Interviewer: What surface does the binder cover on this target, an Imm33-like domain-containing protein from Hymenobacter?

Designer: Mostly strands and loops, with aromatic and aliphatic side chains bordered by acidic ones. Structures and binding effects here are all computed, not measured in a laboratory.

Interviewer: The target sequence is: MAGFESFVEAQQQVCAAFDVEWKPFGFDAIVGVSRNLGQVPPTHGLRLVSEQDGVEWFLWSGEYTDADDFFEPVHASHLIERAPKVIRYLALSSGFRFLIDDAGYEDVWFDEALLLP

The starting design, a 90-residue minibinder, is: MSSISSNFKNKMARVKAIVEAQGVEIYFDRAKRLAEELLPVASPEDRKILSFALSLINEVEADPSASFSEKMEVIIKYRKIAKKIKKKLR

Predicted starting complex, target first:
Amino acid sequence: MAGFESFVEAQQQVCAAFDVEWKPFGFDAIVGVSRNLGQVPPTHGLRLVSEQDGVEWFLWSGEYTDADDFFEPVHASHLIERAPKVIRYLALSSGFRFLIDDAGYEDVWFDEALLLP
Amino acid sequence: MSSISSNFKNKMARVKAIVEAQGVEIYFDRAKRLAEELLPVASPEDRKILSFALSLINEVEADPSASFSEKMEVIIKYRKIAKKIKKKLR
Repeated sequence: MAGFESFVEAQQQVCAAFDVEWKPFGFDAIVGVSRNLGQVPPTHGLRLVSEQDGVEWFLWSGEYTDADDFFEPVHASHLIERAPKVIRYLALSSGFRFLIDDAGYEDVWFDEALLLP
Repeated sequence: MSSISSNFKNKMARVKAIVEAQGVEIYFDRAKRLAEELLPVASPEDRKILSFALSLINEVEADPSASFSEKMEVIIKYRKIAKKIKKKLR
């Protein structure tokens, strides 16, 4: 398993590719994850607007379903085991969304709808 | 119950609203936009490849029996093809 520094380098590379100023995204931050995260492709992520104590990143795998318990809050450190490939995107600012698979597919875009309350 | 429970539920509701409003259609829209970028500047042979792939995207989008997985497979295959073509255009 890669150490913290290799994740930071990957985050910096992604931020550079999308013209985002890199700011650290700490592993103590809370993210919302689907129960099946990392178990089936594709994997999605989106980042909502930040509040002082609000969860920003929501990550899921496969099809989104409208279940009351679809997302659970976890520390971002859990992603090291569950879905290490998403960590590189987490330093992107609010408004970013991504879709990745297990075979190198990657789509990353900005969606202004994510910035609305 | 943690103090983040109601804040988290509010955020979940926001995600629900966005994802349900956009549906799988956002992935189809992104694929079609990429085709619109590439078709005018691609070689004649690459235009034929892109046009055929776009027709498969339109067919699967319109298919009421196609699952989410089936739709995503076609979108991802198309985008891999389109990215290869885009690289050639430097």

Each round is compared with the working design, the best so far. What comes of changing the binder's K to R at position 11 and I to L at position 18?

Designer: Computed binding holds level, so neither swap is kept. In helix 1, R11 preserves lysine's salt bridge to target E51 and adds contacts with G54 and V55. L18 still meets target L114, and now A113. Both conserve the original chemistry.

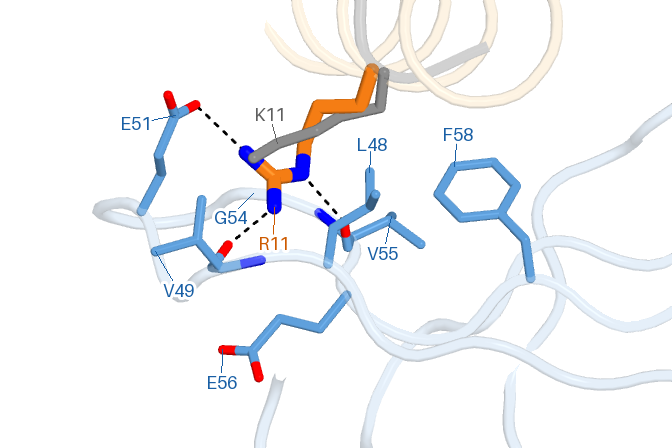
K to R at position 11 near target V49, E51 and V55; close-ups show old side chains gray, new ones orange and target residues blue. These views use one predicted model apiece and draw its polar contacts as dashes; the text follows the consensus of the predictions, so the two can differ.

Interviewer: And N to D at position 7, with F to K at position 8?

Designer: The calculation disfavors the pair. N7 only grazes the target, but F8 nestles against its G32, V55, F58, F71, E72 and P73. Neither replacement holds a contact, and losing the ring from that largely hydrophobic patch is the likelier cause.

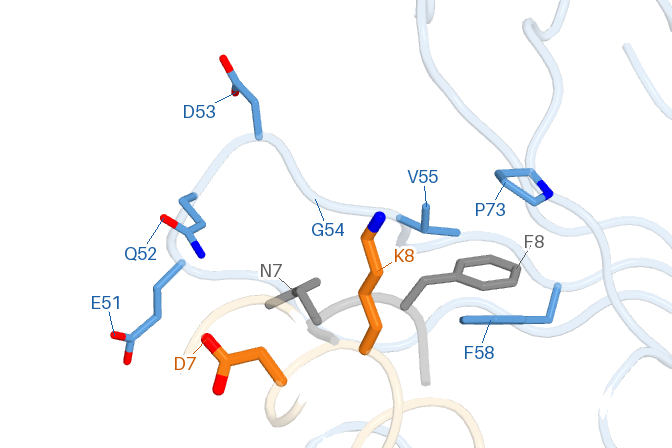
N to D at position 7 and F to K at position 8, near target D53, V55 and F58.

Interviewer: What about N to S at position 7 and M to V at position 72?

Designer: They are predicted to be tolerated, without gain. S7 has no lasting partner, while position 72, in helix 4, trades a brush with target L99 for packing against P42.

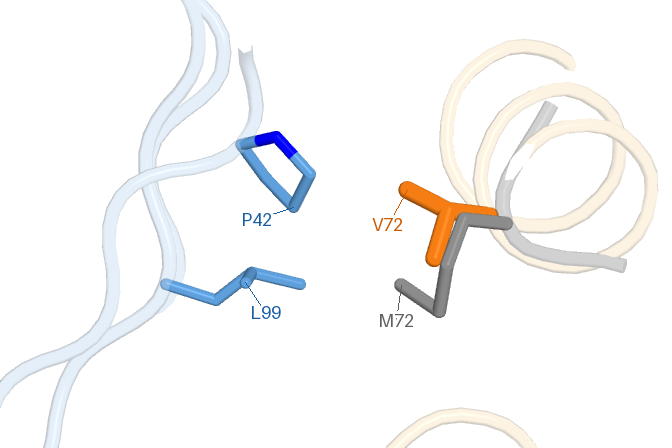
M to V at position 72, with target P42 and L99.

Interviewer: Next, R to E at position 14 and I to V at position 76?

Designer: Computed binding barely moves. E14 gives up arginine's hydrogen bonds to the target backbone at A113 and L116, so these may be dispensable, though binder N7 gains bonds that could compensate. V76 still rests on target Y105.

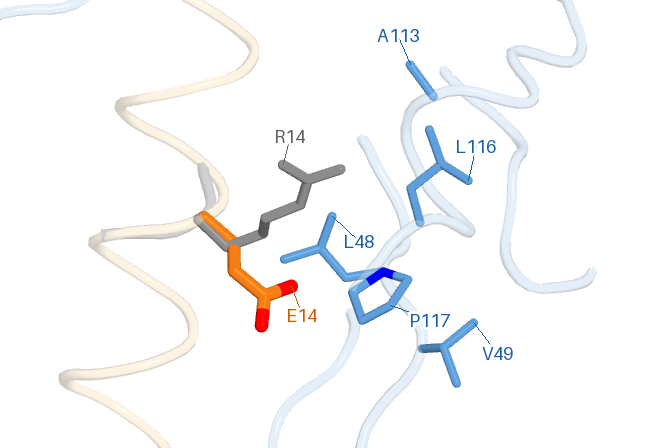
R to E at position 14, with target L48, A113 and L116.

Interviewer: How about F to Y at position 8 and R to Y at position 30?

Designer: That is a poorer predicted binder. Y8 keeps most of its packing, and its hydroxyl bonds to the target backbone. Y30, in helix 2, still touches target W109 but cannot replace arginine's salt bridge to D107. Either swap could be responsible.

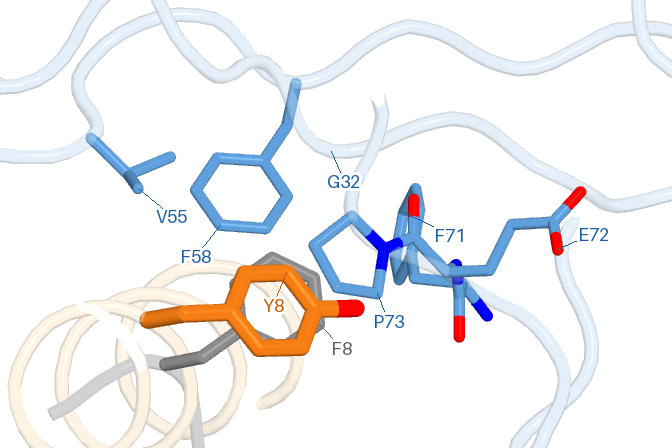
F to Y at position 8, with target F58, F71, E72 and P73.

Interviewer: And R to L at position 14, plus I to Q at position 18?

Designer: Computed binding goes down. L14 loses the backbone bonds, while Q18 bonds to target A113 and stays against L114. Since glutamate at 14 also loses those bonds without an overall penalty, I suspect the polar glutamine beside a leucine.

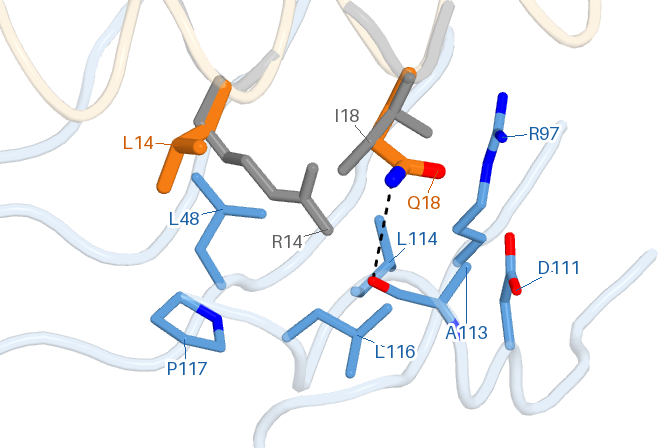
R to L at position 14 and I to Q at position 18, near target L48, A113 and L114.

Interviewer: What of V to I at position 19 and I to M at position 76?

Designer: The calculation has no preference. Both larger side chains reach further: I19 adds target F71 to W60 and Y64, and M76 adds P42 and D101 to Y105. Meanwhile, binder K16 loses its salt bridge to target D66.

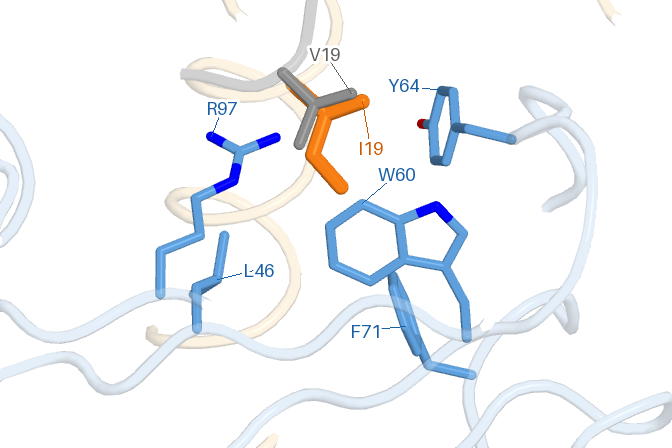
V to I at position 19, with target W60, Y64 and F71.

Interviewer: Then R to E at position 30 and F to L at position 68?

Designer: The design underperforms badly in silico. R30's hold on target D107 and W109 disappears, plausibly because glutamate repels the aspartate. L68, in helix 4, loses the ring's contacts with target P42, G62 and E63. The blame cannot be divided.

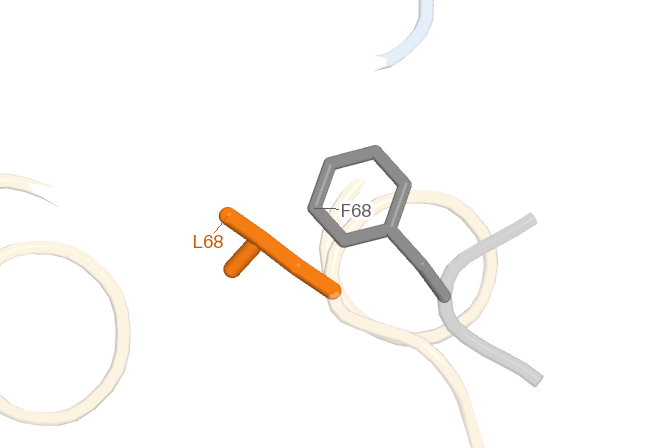
F to L at position 68, with the old binder laid onto the new pose and no target residue close enough to draw.

Interviewer: Suppose R goes to Y at both positions 14 and 30?

Designer: That is predicted to be severely damaging. Y14 retains the bonds to target A113 and L116, whereas Y30 again forfeits the bridge to D107. This points toward R30, although the contacts don't explain why the drop exceeds the earlier one with Y30.

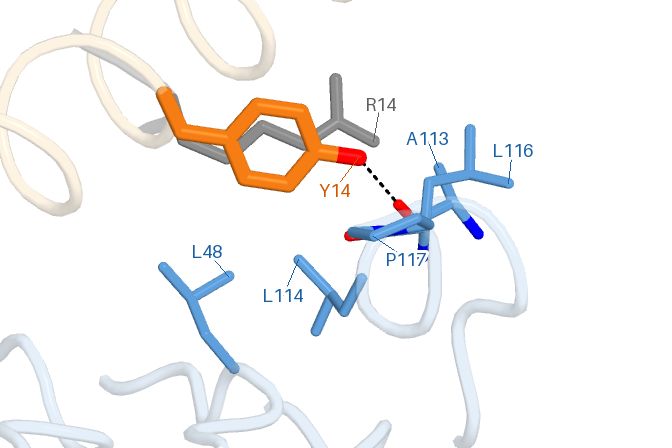
R to Y at position 14, with target L48, A113 and L116.

Interviewer: And K to N at position 11, with Q to E at position 22?

Designer: It performs about equally in silico. N11 loses the bridge to target E51 but still packs against L48 and F58. Q22 bonds to target R97 and D111; E22 attracts the first and repels the second, perhaps cancelling out.

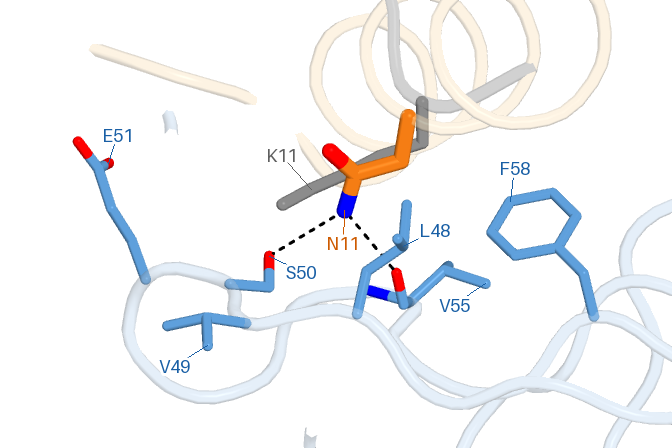
K to N at position 11, with target L48, E51 and F58.

Interviewer: What happens with M to Q at position 12 and F to Y at position 68?

Designer: Computed binding goes up, and both swaps enter the working design. Q12 keeps methionine's contact with target F71 and adds a backbone bond to target D68. Binder Y68 preserves the ring's packing, while its hydroxyl bonds to target H44 and the G62 backbone. Adding polar bonds without sacrificing packing may explain the gain.

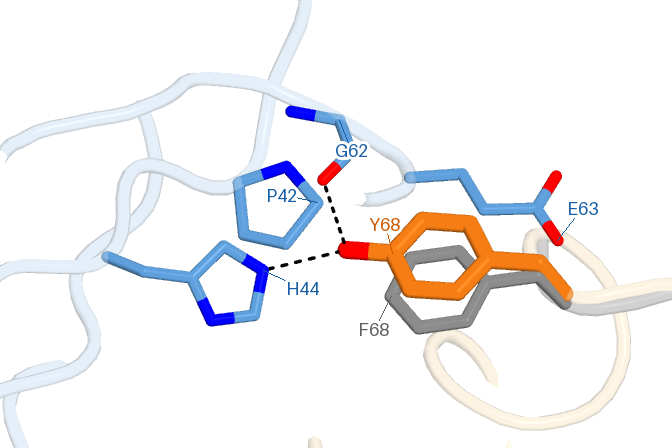
F to Y at position 68, with target P42, H44, G62 and E63.

Interviewer: From there, R to F at position 14 and I to Y at position 26?

Designer: The pair is predicted to be neutral and is not kept. F14 drops the backbone bonds but packs against target L48 and L114. Y26 stays on target W109 and gains hydrogen bonds to it and D111, possibly offsetting the loss.

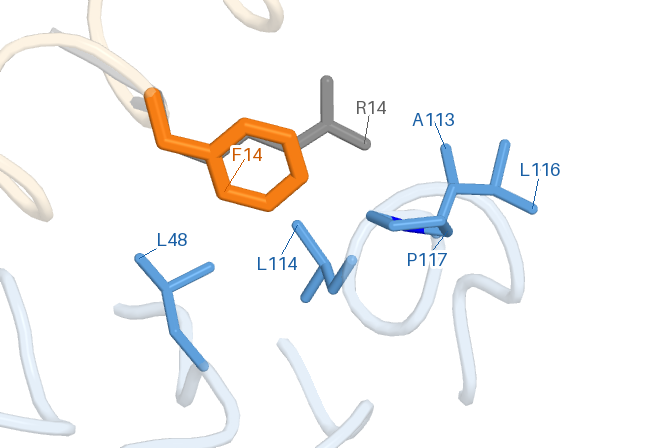
R to F at position 14, with target L48, L114 and L116.

Interviewer: How about I to V at position 18 and Y to V at position 68?

Designer: This underperforms in silico. V18 still meets target L114, but V68 merely skims E63, losing tyrosine's packing and both hydrogen bonds. As with leucine, the missing ring is a likely cause.

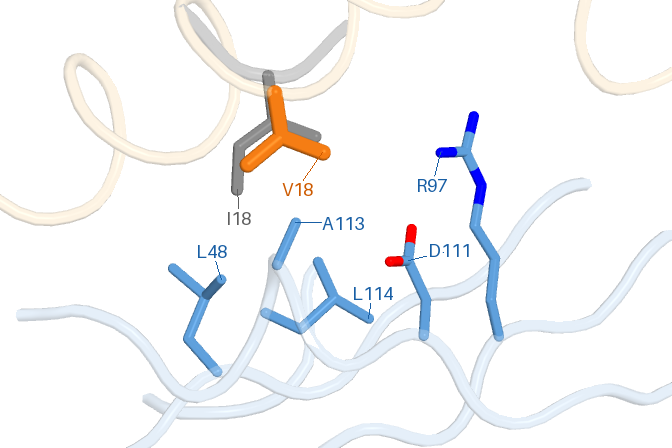
I to V at position 18, with target A113 and L114.

Interviewer: And N to M at position 7, with E to R at position 20?

Designer: Computed binding is essentially unchanged. M7 abandons asparagine's bonds to target S50 and V55. R20 turns a repulsion with target D66 into a salt bridge, but binder K16 loses its own bridge there.

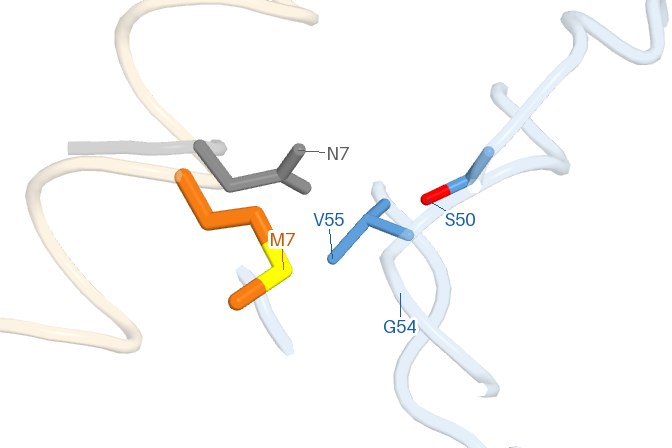
N to M at position 7, with target S50, G54 and V55.

Interviewer: What about F to E at position 8 and E to I at position 20?

Designer: They are disfavored by the calculation. I20 removes the like charge near target D66 and packs against Y64, but E8 hardly reaches even V55. Like lysine, it seems unable to cover the ring's hydrophobic patch.

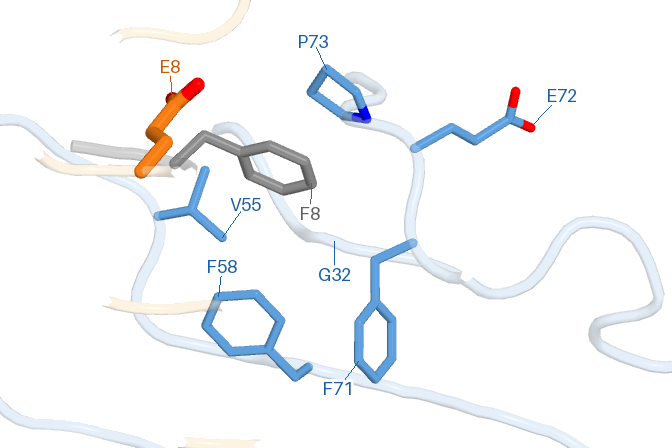
F to E at position 8, with target V55, F58, F71 and P73.

Interviewer: Next, V to A at position 15 and V to I at position 19?

Designer: This is a better predicted binder, and both swaps carry forward. Of valine's target partners L46, L48, F58 and F71, A15 keeps only F58. I19, one helical turn away, takes over L46 and F71 alongside W60 and Y64. I19 brought no gain in its earlier pairing, so the smaller neighbor may give it room.

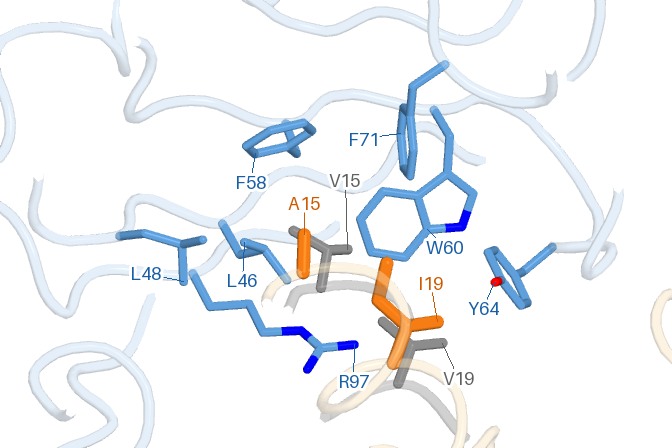
V to A at position 15 and V to I at position 19, with target L46, F58, W60 and F71.

Interviewer: And R to H at position 79, with K to Y at position 80?

Designer: The pair outperforms the working design in silico and is adopted. In helix 4, H79 gives up the salt bridge to target D107 but still packs there and hydrogen-bonds to Y105. Y80 extends lysine's contact with target Y105 to G104. Two rings may cover that loop more snugly, though neither is tested alone.

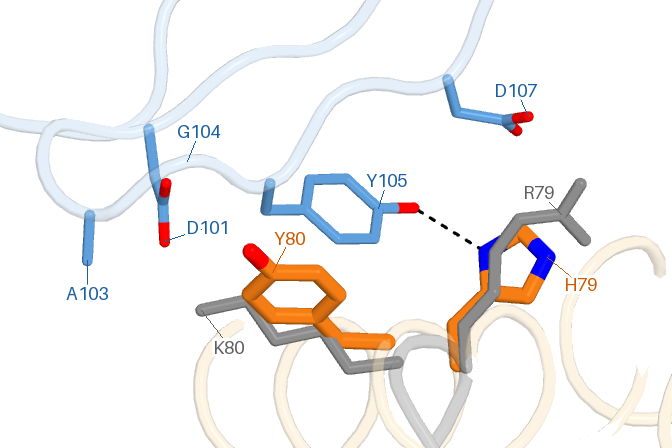
R to H at position 79 and K to Y at position 80, with target G104, Y105 and D107.

Interviewer: What of Q to K at position 22 and Y to H at position 80?

Designer: Both are predicted to be tolerated, with no advantage. K22 loses the bonds to target R97 and D111, and the smaller H80 keeps Y105 but not G104. Apparently those lost contacts matter little.

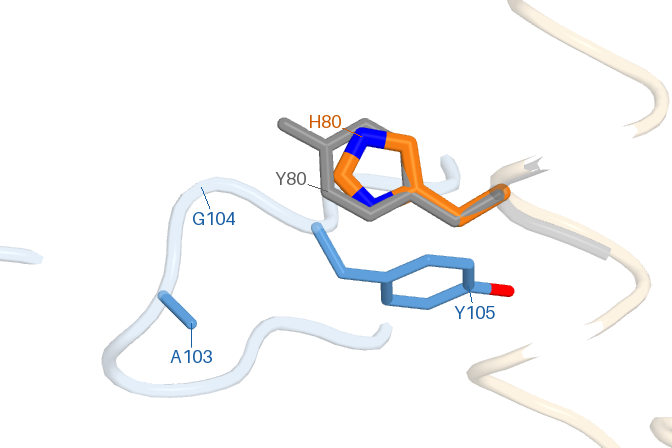
Y to H at position 80, with target G104 and Y105.

Interviewer: And R to Q at position 14, plus K to Q at position 83?

Designer: Computed binding stays about the same, so the working design stands. Q14 sheds the backbone bonds and only brushes target L48 and P117. Q83 loses the bridge to target D107 but retains the backbone bond to E106, which needs no charge.

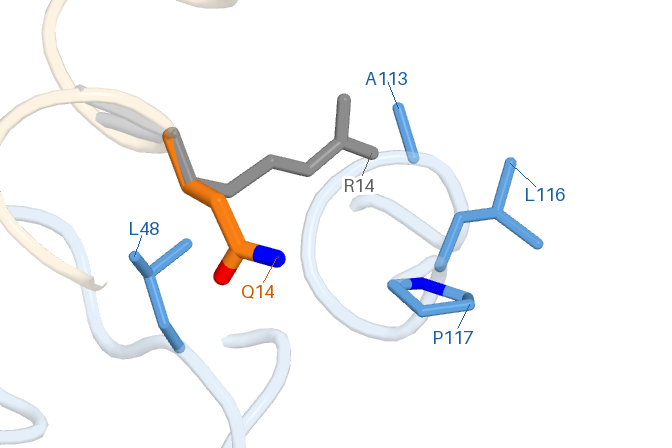
R to Q at position 14, with target L48, L116 and P117.

Interviewer: Which design comes out best overall?

Designer: The one carrying Q12, A15, I19, Y68, H79 and Y80, a far better predicted binder than the start, with a confidently modelled interface. Its sequence is: MSSISSNFKNKQARAKAIIEAQGVEIYFDRAKRLAEELLPVASPEDRKILSFALSLINEVEADPSASYSEKMEVIIKYHYIAKKIKKKLR

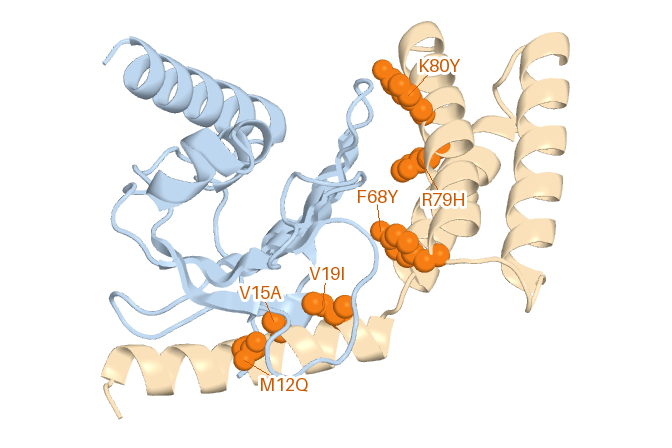
The final complex, with the target pale blue, the binder pale orange and side chains that differ from the start as orange spheres.

Interviewer: So what does this target want from a binder?

Designer: The predictions favor phenylalanine at binder position 8, against target V55, F58 and F71; arginine at 30, paired with target D107; and an aromatic at 68, with tyrosine's hydroxyl reaching target H44. They also favor glutamine at 12, a small 15 beside isoleucine at 19, and rings at 79 and 80 against target Y105. Binder Y27 touches target H44, L99 and W109 but is never varied.

Positions 7, 11, 14 and 22 look more permissive. The predictions argue against charge at 8, losing the arginine at 30, aliphatic replacements at 68 and, less certainly, a polar residue at 18. Because the swaps all come in pairs, each preference remains an inference.